Side-chain changes in a minibinder directed at an ABM domain-containing protein

The target is an ABM domain-containing protein with the sequence: MIKVIIERRIMPGLEEEFEQAAREAMRVSLGVRGFVGGETLVELGHTDRRLMITKWRDLRAWKEWHASEARADAMQRILPLLTEDETIRVYEPGY

The starting design is a 90-residue minibinder with the sequence: MSFEEIKSLVIKVFKRLYSFNPESMSEEKAEEVLKKLESINTSEELLAELDKLYDYFENTDDKKAKSLAVPIFKQLKKNAAKLIEEEKKQ

Predicted complex (target, then binder):
Amino acid sequence: MIKVIIERRIMPGLEEEFEQAAREAMRVSLGVRGFVGGETLVELGHTDRRLMITKWRDLRAWKEWHASEARADAMQRILPLLTEDETIRVYEPGY
Amino acid sequence: MSFEEIKSLVIKVFKRLYSFNPESMSEEKAEEVLKKLESINTSEELLAELDKLYDYFENTDDKKAKSLAVPIFKQLKKNAAKLIEEEKKQ
Repeated sequence: MIKVIIERRIMPGLEEEFEQAAREAMRVSLGVRGFVGGETLVELGHTDRRLMITKWRDLRAWKEWHASEARADAMQRILPLLTEDETIRVYEPGY
Repeated sequence: MSFEEIKSLVIKVFKRLYSFNPESMSEEKAEEVLKKLESINTSEELLAELDKLYDYFENTDDKKAKSLAVPIFKQLKKNAAKLIEEEKKQ
């Protein structure tokens, strides 16, 4: 199993729009091959700072989703809401 | 946010929105908007261009473009207006 961690910075004032778009994207990923689960977090005291932690069965499943049309469509609603590019880091179990 | 940060963000956001929905305006119009945005040097000019973009998307028949763009430009207008008020307090 692998984890994909995504950091995002939201334009202040668009948090509700981001949350709606992010919930829809998560809903879409529930039907994707190899998606295990995810959670979204907000940094305490910084409502514009979002962290998404997702679990995938393997790297192939993540790469297929990352390159998919379905992900690209979901990102249309998300990327314009950000003040900077998202950061994506892929992790395997360390212990 | 500084003037340069808001301007850079407006340009980035406009490019992203056009890339996702290129039928929302003609290529010539999109190029004209980008050229105008890049030439802007004051917060007042930036707010004026944001007003035009907001009105354009608010009045479009393209429901996808409208739903994506209107909330974003509304917020960008608020950010630019706030900056103008801060600049008056020198």

All structures and binding outcomes described here are computational predictions, and none is an experimental measurement.

(1) With the starting design as the template, changing binder serine 24 to alanine gives a mutant that ranks worse. Ser24 lies in a loop and has no lasting contact with the target, yet the mutant cannot be placed reliably. The contacts do not explain this result.

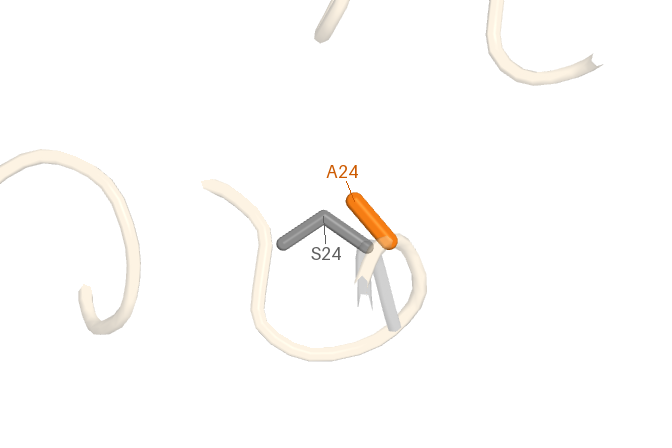
Serine 24 to alanine, with no target residue near enough to draw; close-ups show the old side chain in gray, the new in orange and target residues in blue. These views use one predicted model apiece and draw its polar contacts as dashes; the text follows the consensus of the predictions, so the two can differ.

(2) Changing asparagine 79 to aspartate, in helix 4 of the binder, leaves the ranking about the same. Asn79 only grazes target Met11, and Asp79 holds no steady contact. The position seems peripheral enough in this pose to accept a negative charge, and the template is retained.

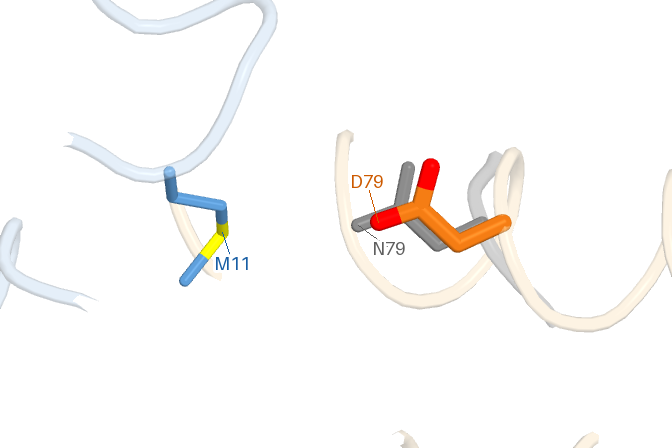
Asparagine 79 to aspartate, beside target Met11.

(3) The mutant carrying leucine 76 to glutamate, also in helix 4, ranks far worse. Binder Leu76 rests against target Met11, whereas with glutamate no dependable binding arrangement emerges. A carboxylate is costly to remove from water, and a nonpolar methionine probably offers it little in return.

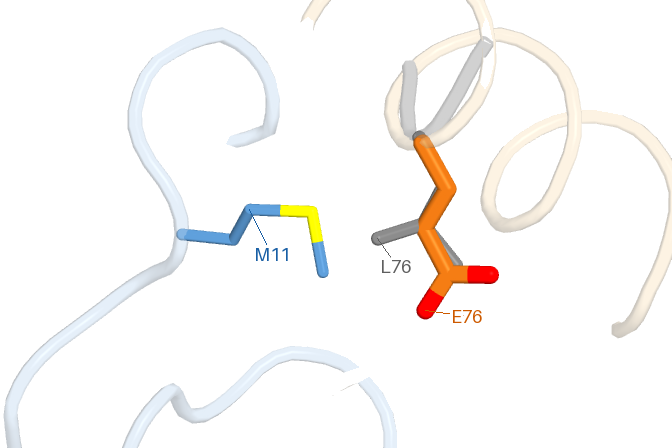
Leucine 76 to glutamate, overlaid on the template pose with target Met11.

(4) Together, valine 13 to tryptophan in helix 1 and isoleucine 72 to tyrosine in helix 4 rank far worse. Binder Val13 lightly touches target Met11 and Pro80, while binder Ile72 packs against target Pro80 and Leu81. The mutant's placement is uncertain. The aromatic rings may crowd this nonpolar patch, although neither change can be blamed individually.

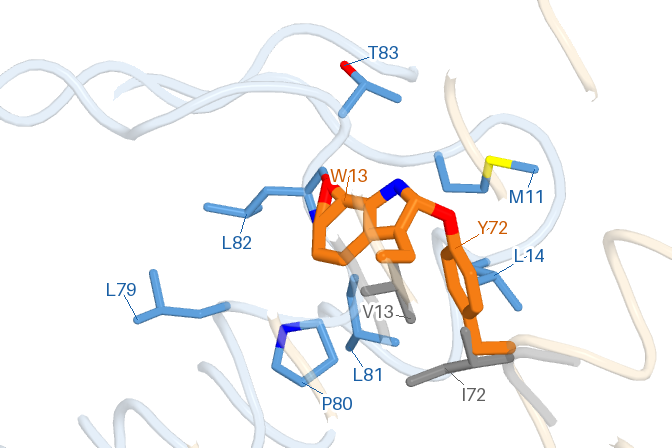
Valine 13 to tryptophan and isoleucine 72 to tyrosine, with target Met11, Leu14 and Leu79 through Thr83.

(5) Pairing valine 13 to isoleucine with phenylalanine 20 to valine, both in helix 1, produces a mutant that ranks worse. Binder Phe20 lies across target Gln76, Leu79 and Pro80, in contrast to the marginal contact of binder Val13. With one side chain shrunk and the other enlarged, no convincing complex is predicted, and the two effects cannot be separated.

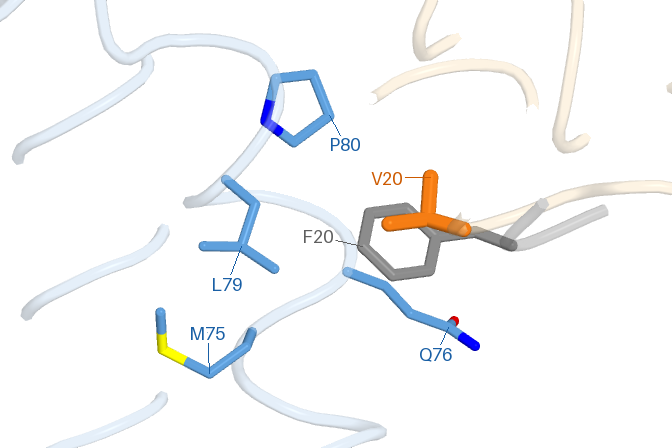
Phenylalanine 20 to valine, with target Met75, Gln76, Leu79 and Pro80.

(6) The single change of phenylalanine 20 to arginine ranks worse. The binder gives up the ring that covers target Gln76, Leu79 and Pro80, and its position becomes ill defined. A long, charged side chain is plausibly a poor partner for the hydrocarbon surfaces of leucine and proline.

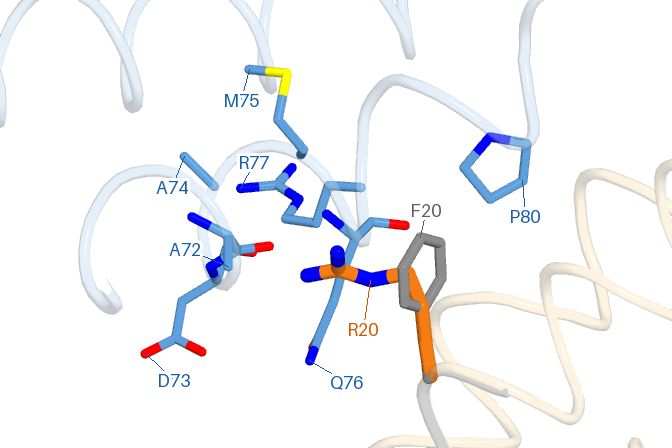
Phenylalanine 20 to arginine, overlaid on the template pose with target Ala72 through Arg77 and Pro80.

(7) When isoleucine 72 is changed to valine, the binder ranks far worse. Valine keeps the branched, nonpolar character of isoleucine and is only one methylene group smaller, yet the mutant has no trustworthy pose. The extra reach of Ile72 towards target Pro80 and Leu81 therefore appears to matter.

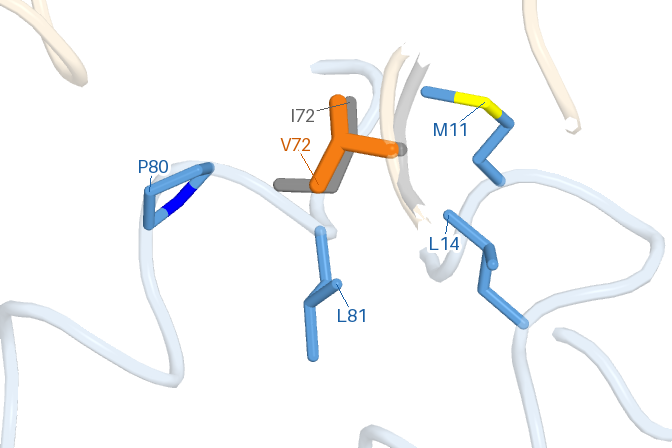
Isoleucine 72 to valine, overlaid on the template pose with target Met11, Leu14, Pro80 and Leu81.

(8) Leucine 68 to tyrosine, in helix 4, ranks about level with the template. Binder Leu68 leans on target Arg77; tyrosine keeps that contact and adds packing and a hydrogen bond with target Gln76. As the pose shifts, binder Leu9 trades target Thr83 for Leu14, and binder Val13 and Arg16 settle against target Met11 and Pro80, respectively. However, target Gln76 loses its packing with binder Phe20 and its hydrogen bond with binder Lys64. Gains and losses seem to cancel, and the change is not kept.

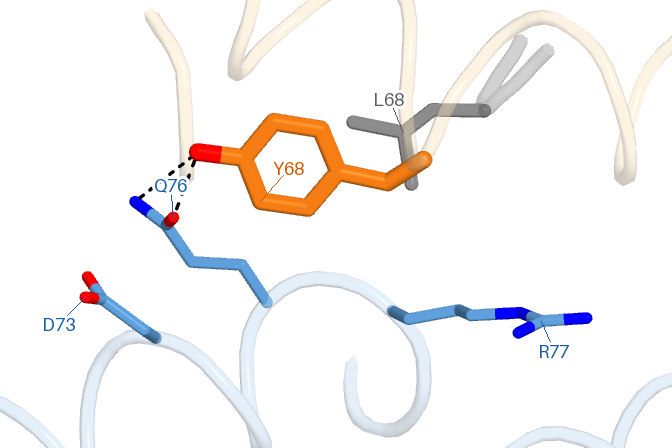
Leucine 68 to tyrosine, with target Asp73, Gln76 and Arg77.

(9) Changing lysine 64 to leucine in helix 4 makes the binder rank far worse. Lys64 donates a hydrogen bond to target Gln76, which a leucine side chain cannot do, and the mutant finds no reliable seat. In the context of this template, that polar link may help to hold the binder in place.

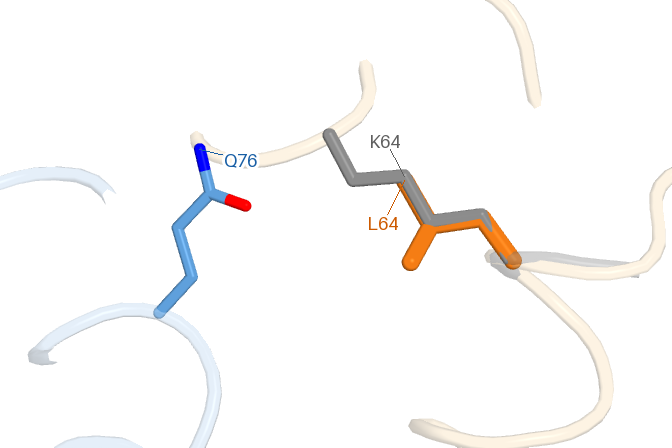
Lysine 64 to leucine, overlaid on the template pose with target Gln76.

(10) A mutant combining lysine 64 to glutamate with glutamine 75 to lysine, both in helix 4, ranks worse. Binder Lys64 bonds to target Gln76, while binder Gln75 fits against target Met11, Gly13 and Leu14 and hydrogen-bonds to the backbone of target Pro12. No clear pose survives the changes. The reversed charge, the newly introduced one or both could be responsible.

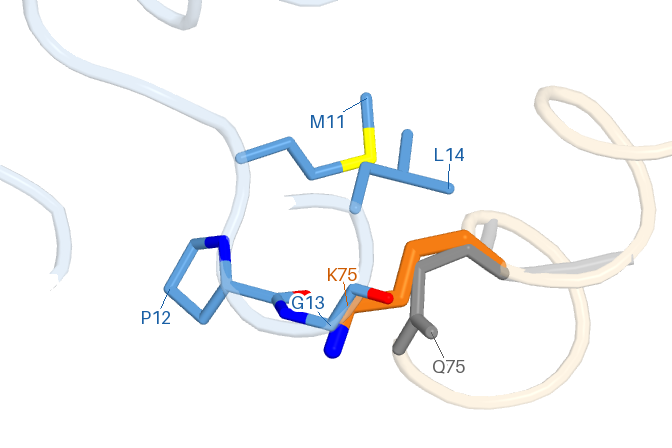
Glutamine 75 to lysine, overlaid on the template pose with target Met11, Pro12, Gly13 and Leu14.

(11) Valine 13 to methionine, made alongside phenylalanine 20 to threonine, ranks worse. Binder Met13 reaches target Met11 and Leu81, and binder Thr20 retains the ring's partners, target Gln76, Leu79 and Pro80. Binder Arg16 meanwhile moves its hydrogen bond from the backbone of target Leu79 to that of Glu84, against which it also packs. With so much contact preserved, the cause of the decline is unclear.

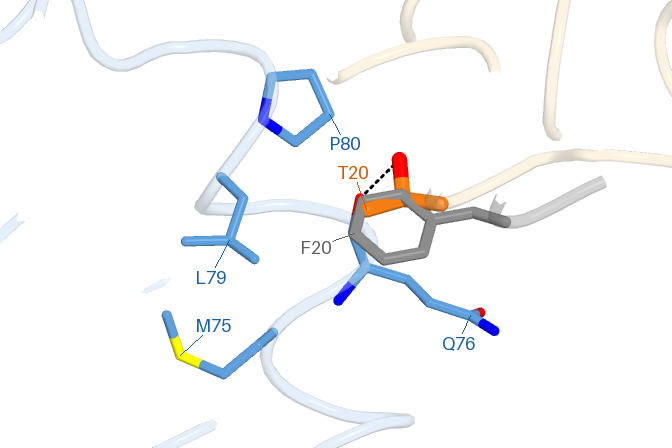
Phenylalanine 20 to threonine, with target Met75, Gln76, Leu79 and Pro80.

(12) With arginine 16 to tryptophan in helix 1 and glutamine 75 to phenylalanine in helix 4, the mutant ranks far worse. Binder Arg16 lies against target Leu79, hydrogen-bonds to its backbone and forms a salt bridge with target Asp85. Tryptophan cannot supply that charge, nor can phenylalanine replace the bond from binder Gln75 to target Pro12. Lost polar interactions or added bulk may explain why the complex is no longer modelled with confidence.

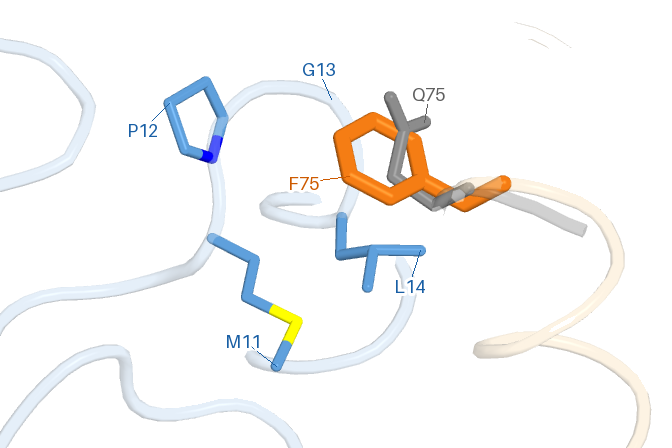
Glutamine 75 to phenylalanine, with target Met11, Pro12, Gly13 and Leu14.

(13) Changing leucine 9 to valine in helix 1 gives a mutant that ranks far better. Binder Leu9 contacts target Met11 and Thr83, whereas Val9 contacts target Met11 and Pro12 in a shifted pose. Binder Met1 now meets target Pro12, and binder Lys12 and Val13 close around target Met11. In exchange, binder Ile72 leaves target Pro80, and target Gln76 loses its packing with binder Phe20 and its hydrogen bond with binder Lys64. The shorter side chain probably lets helix 1 sit more snugly on the target's Met11 loop. This mutant becomes the template.

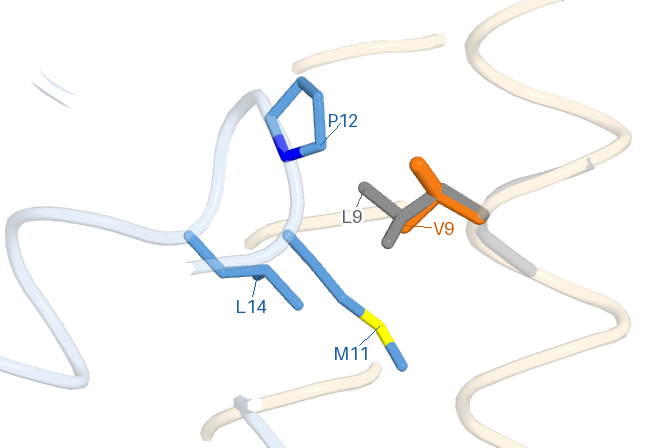
Leucine 9 to valine, with the earlier binder overlaid on the mutant pose near target Met11, Pro12 and Leu14.

(14) Against the new template, arginine 16 to methionine together with leucine 68 to alanine ranks far worse. Binder Arg16 here touches target Met11 and Pro80 and hydrogen-bonds to the backbone of target Leu79 and Leu82; methionine keeps only the Pro80 contact. Binder Leu68 presses on target Gln76 and Arg77, which alanine scarcely reaches. Both helices thus lose contact, and either loss may contribute.

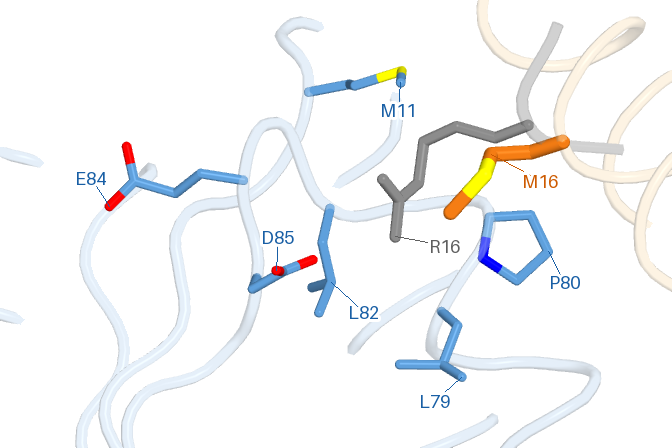
Arginine 16 to methionine, with target Met11, Leu79, Pro80, Leu82, Glu84 and Asp85.

(15) Combining phenylalanine 20 to valine with lysine 64 to leucine yields a mutant that ranks better. Binder Phe20 covers target Leu79 and Pro80, whereas Val20 meets target Gln76 and Pro80. Binder Leu64 packs against target Gln76, as the lysine does. Both changes appear in lower-ranking mutants of the starting design, but in this template Lys64 no longer has its hydrogen bond to lose, which may make leucine acceptable. Neither change can be credited alone, and both join Val9 in the template.

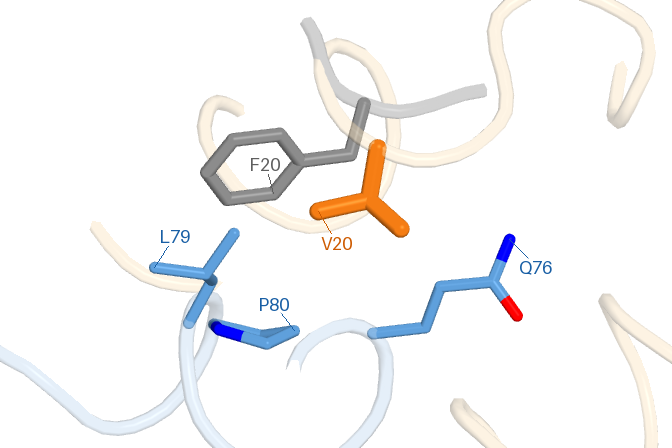
Phenylalanine 20 to valine, with target Gln76, Leu79 and Pro80.

(16) Leucine 76 to lysine ranks far worse. Binder Leu76 now rests on target Leu14, and the lysine mutant cannot be positioned with any certainty. Since glutamate fares similarly in the starting design, the site appears to need nonpolar packing and to resist charge of either sign.

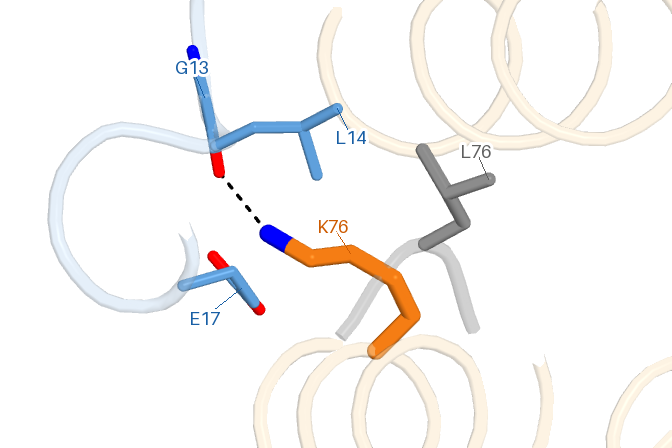
Leucine 76 to lysine, with target Gly13, Leu14 and Glu17.

(17) The mutant with leucine 17 to phenylalanine in helix 1 and asparagine 79 to serine in helix 4 ranks worse. Binder Phe17 preserves the leucine's contact with target Pro80, but serine drops the hydrogen bond that binder Asn79 now makes to the backbone of target Gly13. Binder Val20 and Leu64 also part from target Pro80 and Gln76, respectively. The larger ring may displace its neighbours, though this cannot be disentangled from the missing bond.

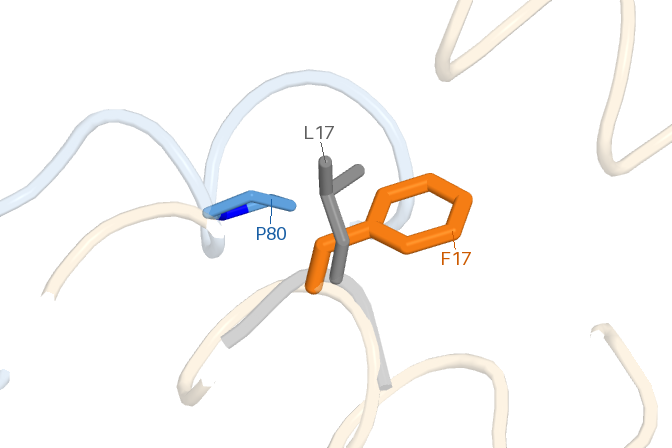
Leucine 17 to phenylalanine, beside target Pro80.

(18) Changing asparagine 21 to phenylalanine, in a binder loop, ranks far worse. Asn21 has no persistent target contact, and Phe21 merely brushes target Gln76, while binder Leu64 loses its packing on that residue. The ring may disturb this edge of the interface, but the contacts hardly account for so large a decline.

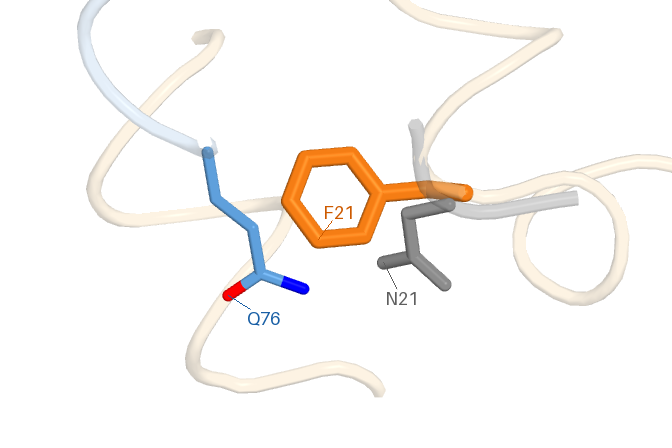
Asparagine 21 to phenylalanine, beside target Gln76.

(19) When leucine 17 is changed to valine, the mutant ranks far worse. Binder Leu17 sits against target Pro80, and with valine no well-defined complex is predicted. The shorter side chain may fail to reach the proline, and its branching close to the backbone may also suit this part of helix 1 less well.

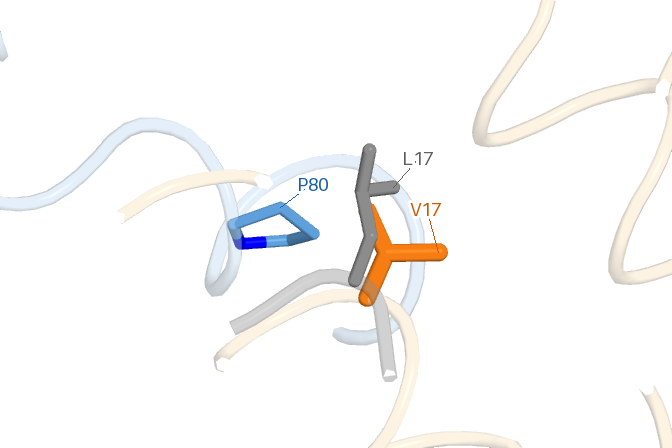
Leucine 17 to valine, beside target Pro80.

The best design overall is mutant 15, which carries leucine 9 to valine, phenylalanine 20 to valine and lysine 64 to leucine. It ranks far better than the starting design, and its interface is predicted with confidence.

Its sequence is: MSFEEIKSVVIKVFKRLYSVNPESMSEEKAEEVLKKLESINTSEELLAELDKLYDYFENTDDKLAKSLAVPIFKQLKKNAAKLIEEEKKQ

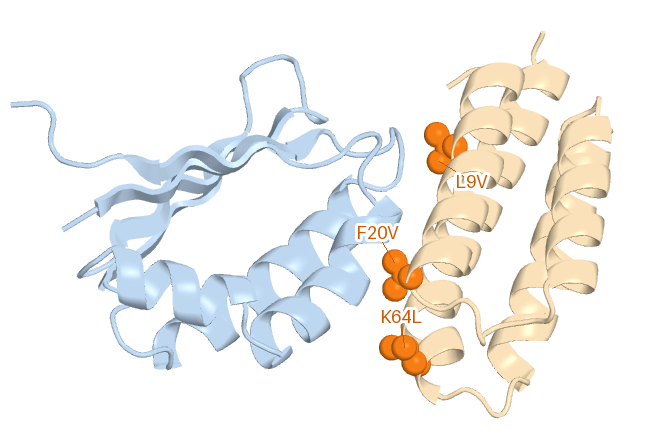
The whole final complex, with the target in pale blue, the binder in pale orange and the side chains that differ from the start as orange spheres.

The predictions favor a binder whose helices 1 and 4 lay closely sized aliphatic side chains over target Met11, Leu14, Pro80 and Leu81. On helix 1, valine is preferred to leucine at position 9, where it joins binder Lys12 and Val13 around target Met11, and leucine suits position 17 against target Pro80. On helix 4, binder Ile72 spans target Leu14 and Leu81, and binder Leu76 also covers Leu14. Binder Val20, Leu64 and Leu68 gather around target Gln76, although the first two are shown to help only as a pair and with Val9 present.

Polar side chains complete the modelled interface. Binder Arg16 bonds to the backbone of target Leu82 and pairs with target Asp85, binder Gln75 lies against target Leu14 and Glu17, and binder Asn79 bonds to the backbone of target Gly13. The case for keeping them rests on these contacts and on double mutants. The predictions disfavor charge at binder position 76, shortening to valine at 17 or 72, arginine at 20, and the aromatic pairs tried at 13 and 72 or at 16 and 75. They also favor leaving binder Asn21 and Ser24 in place, even though these loop residues make no steady contact with the target.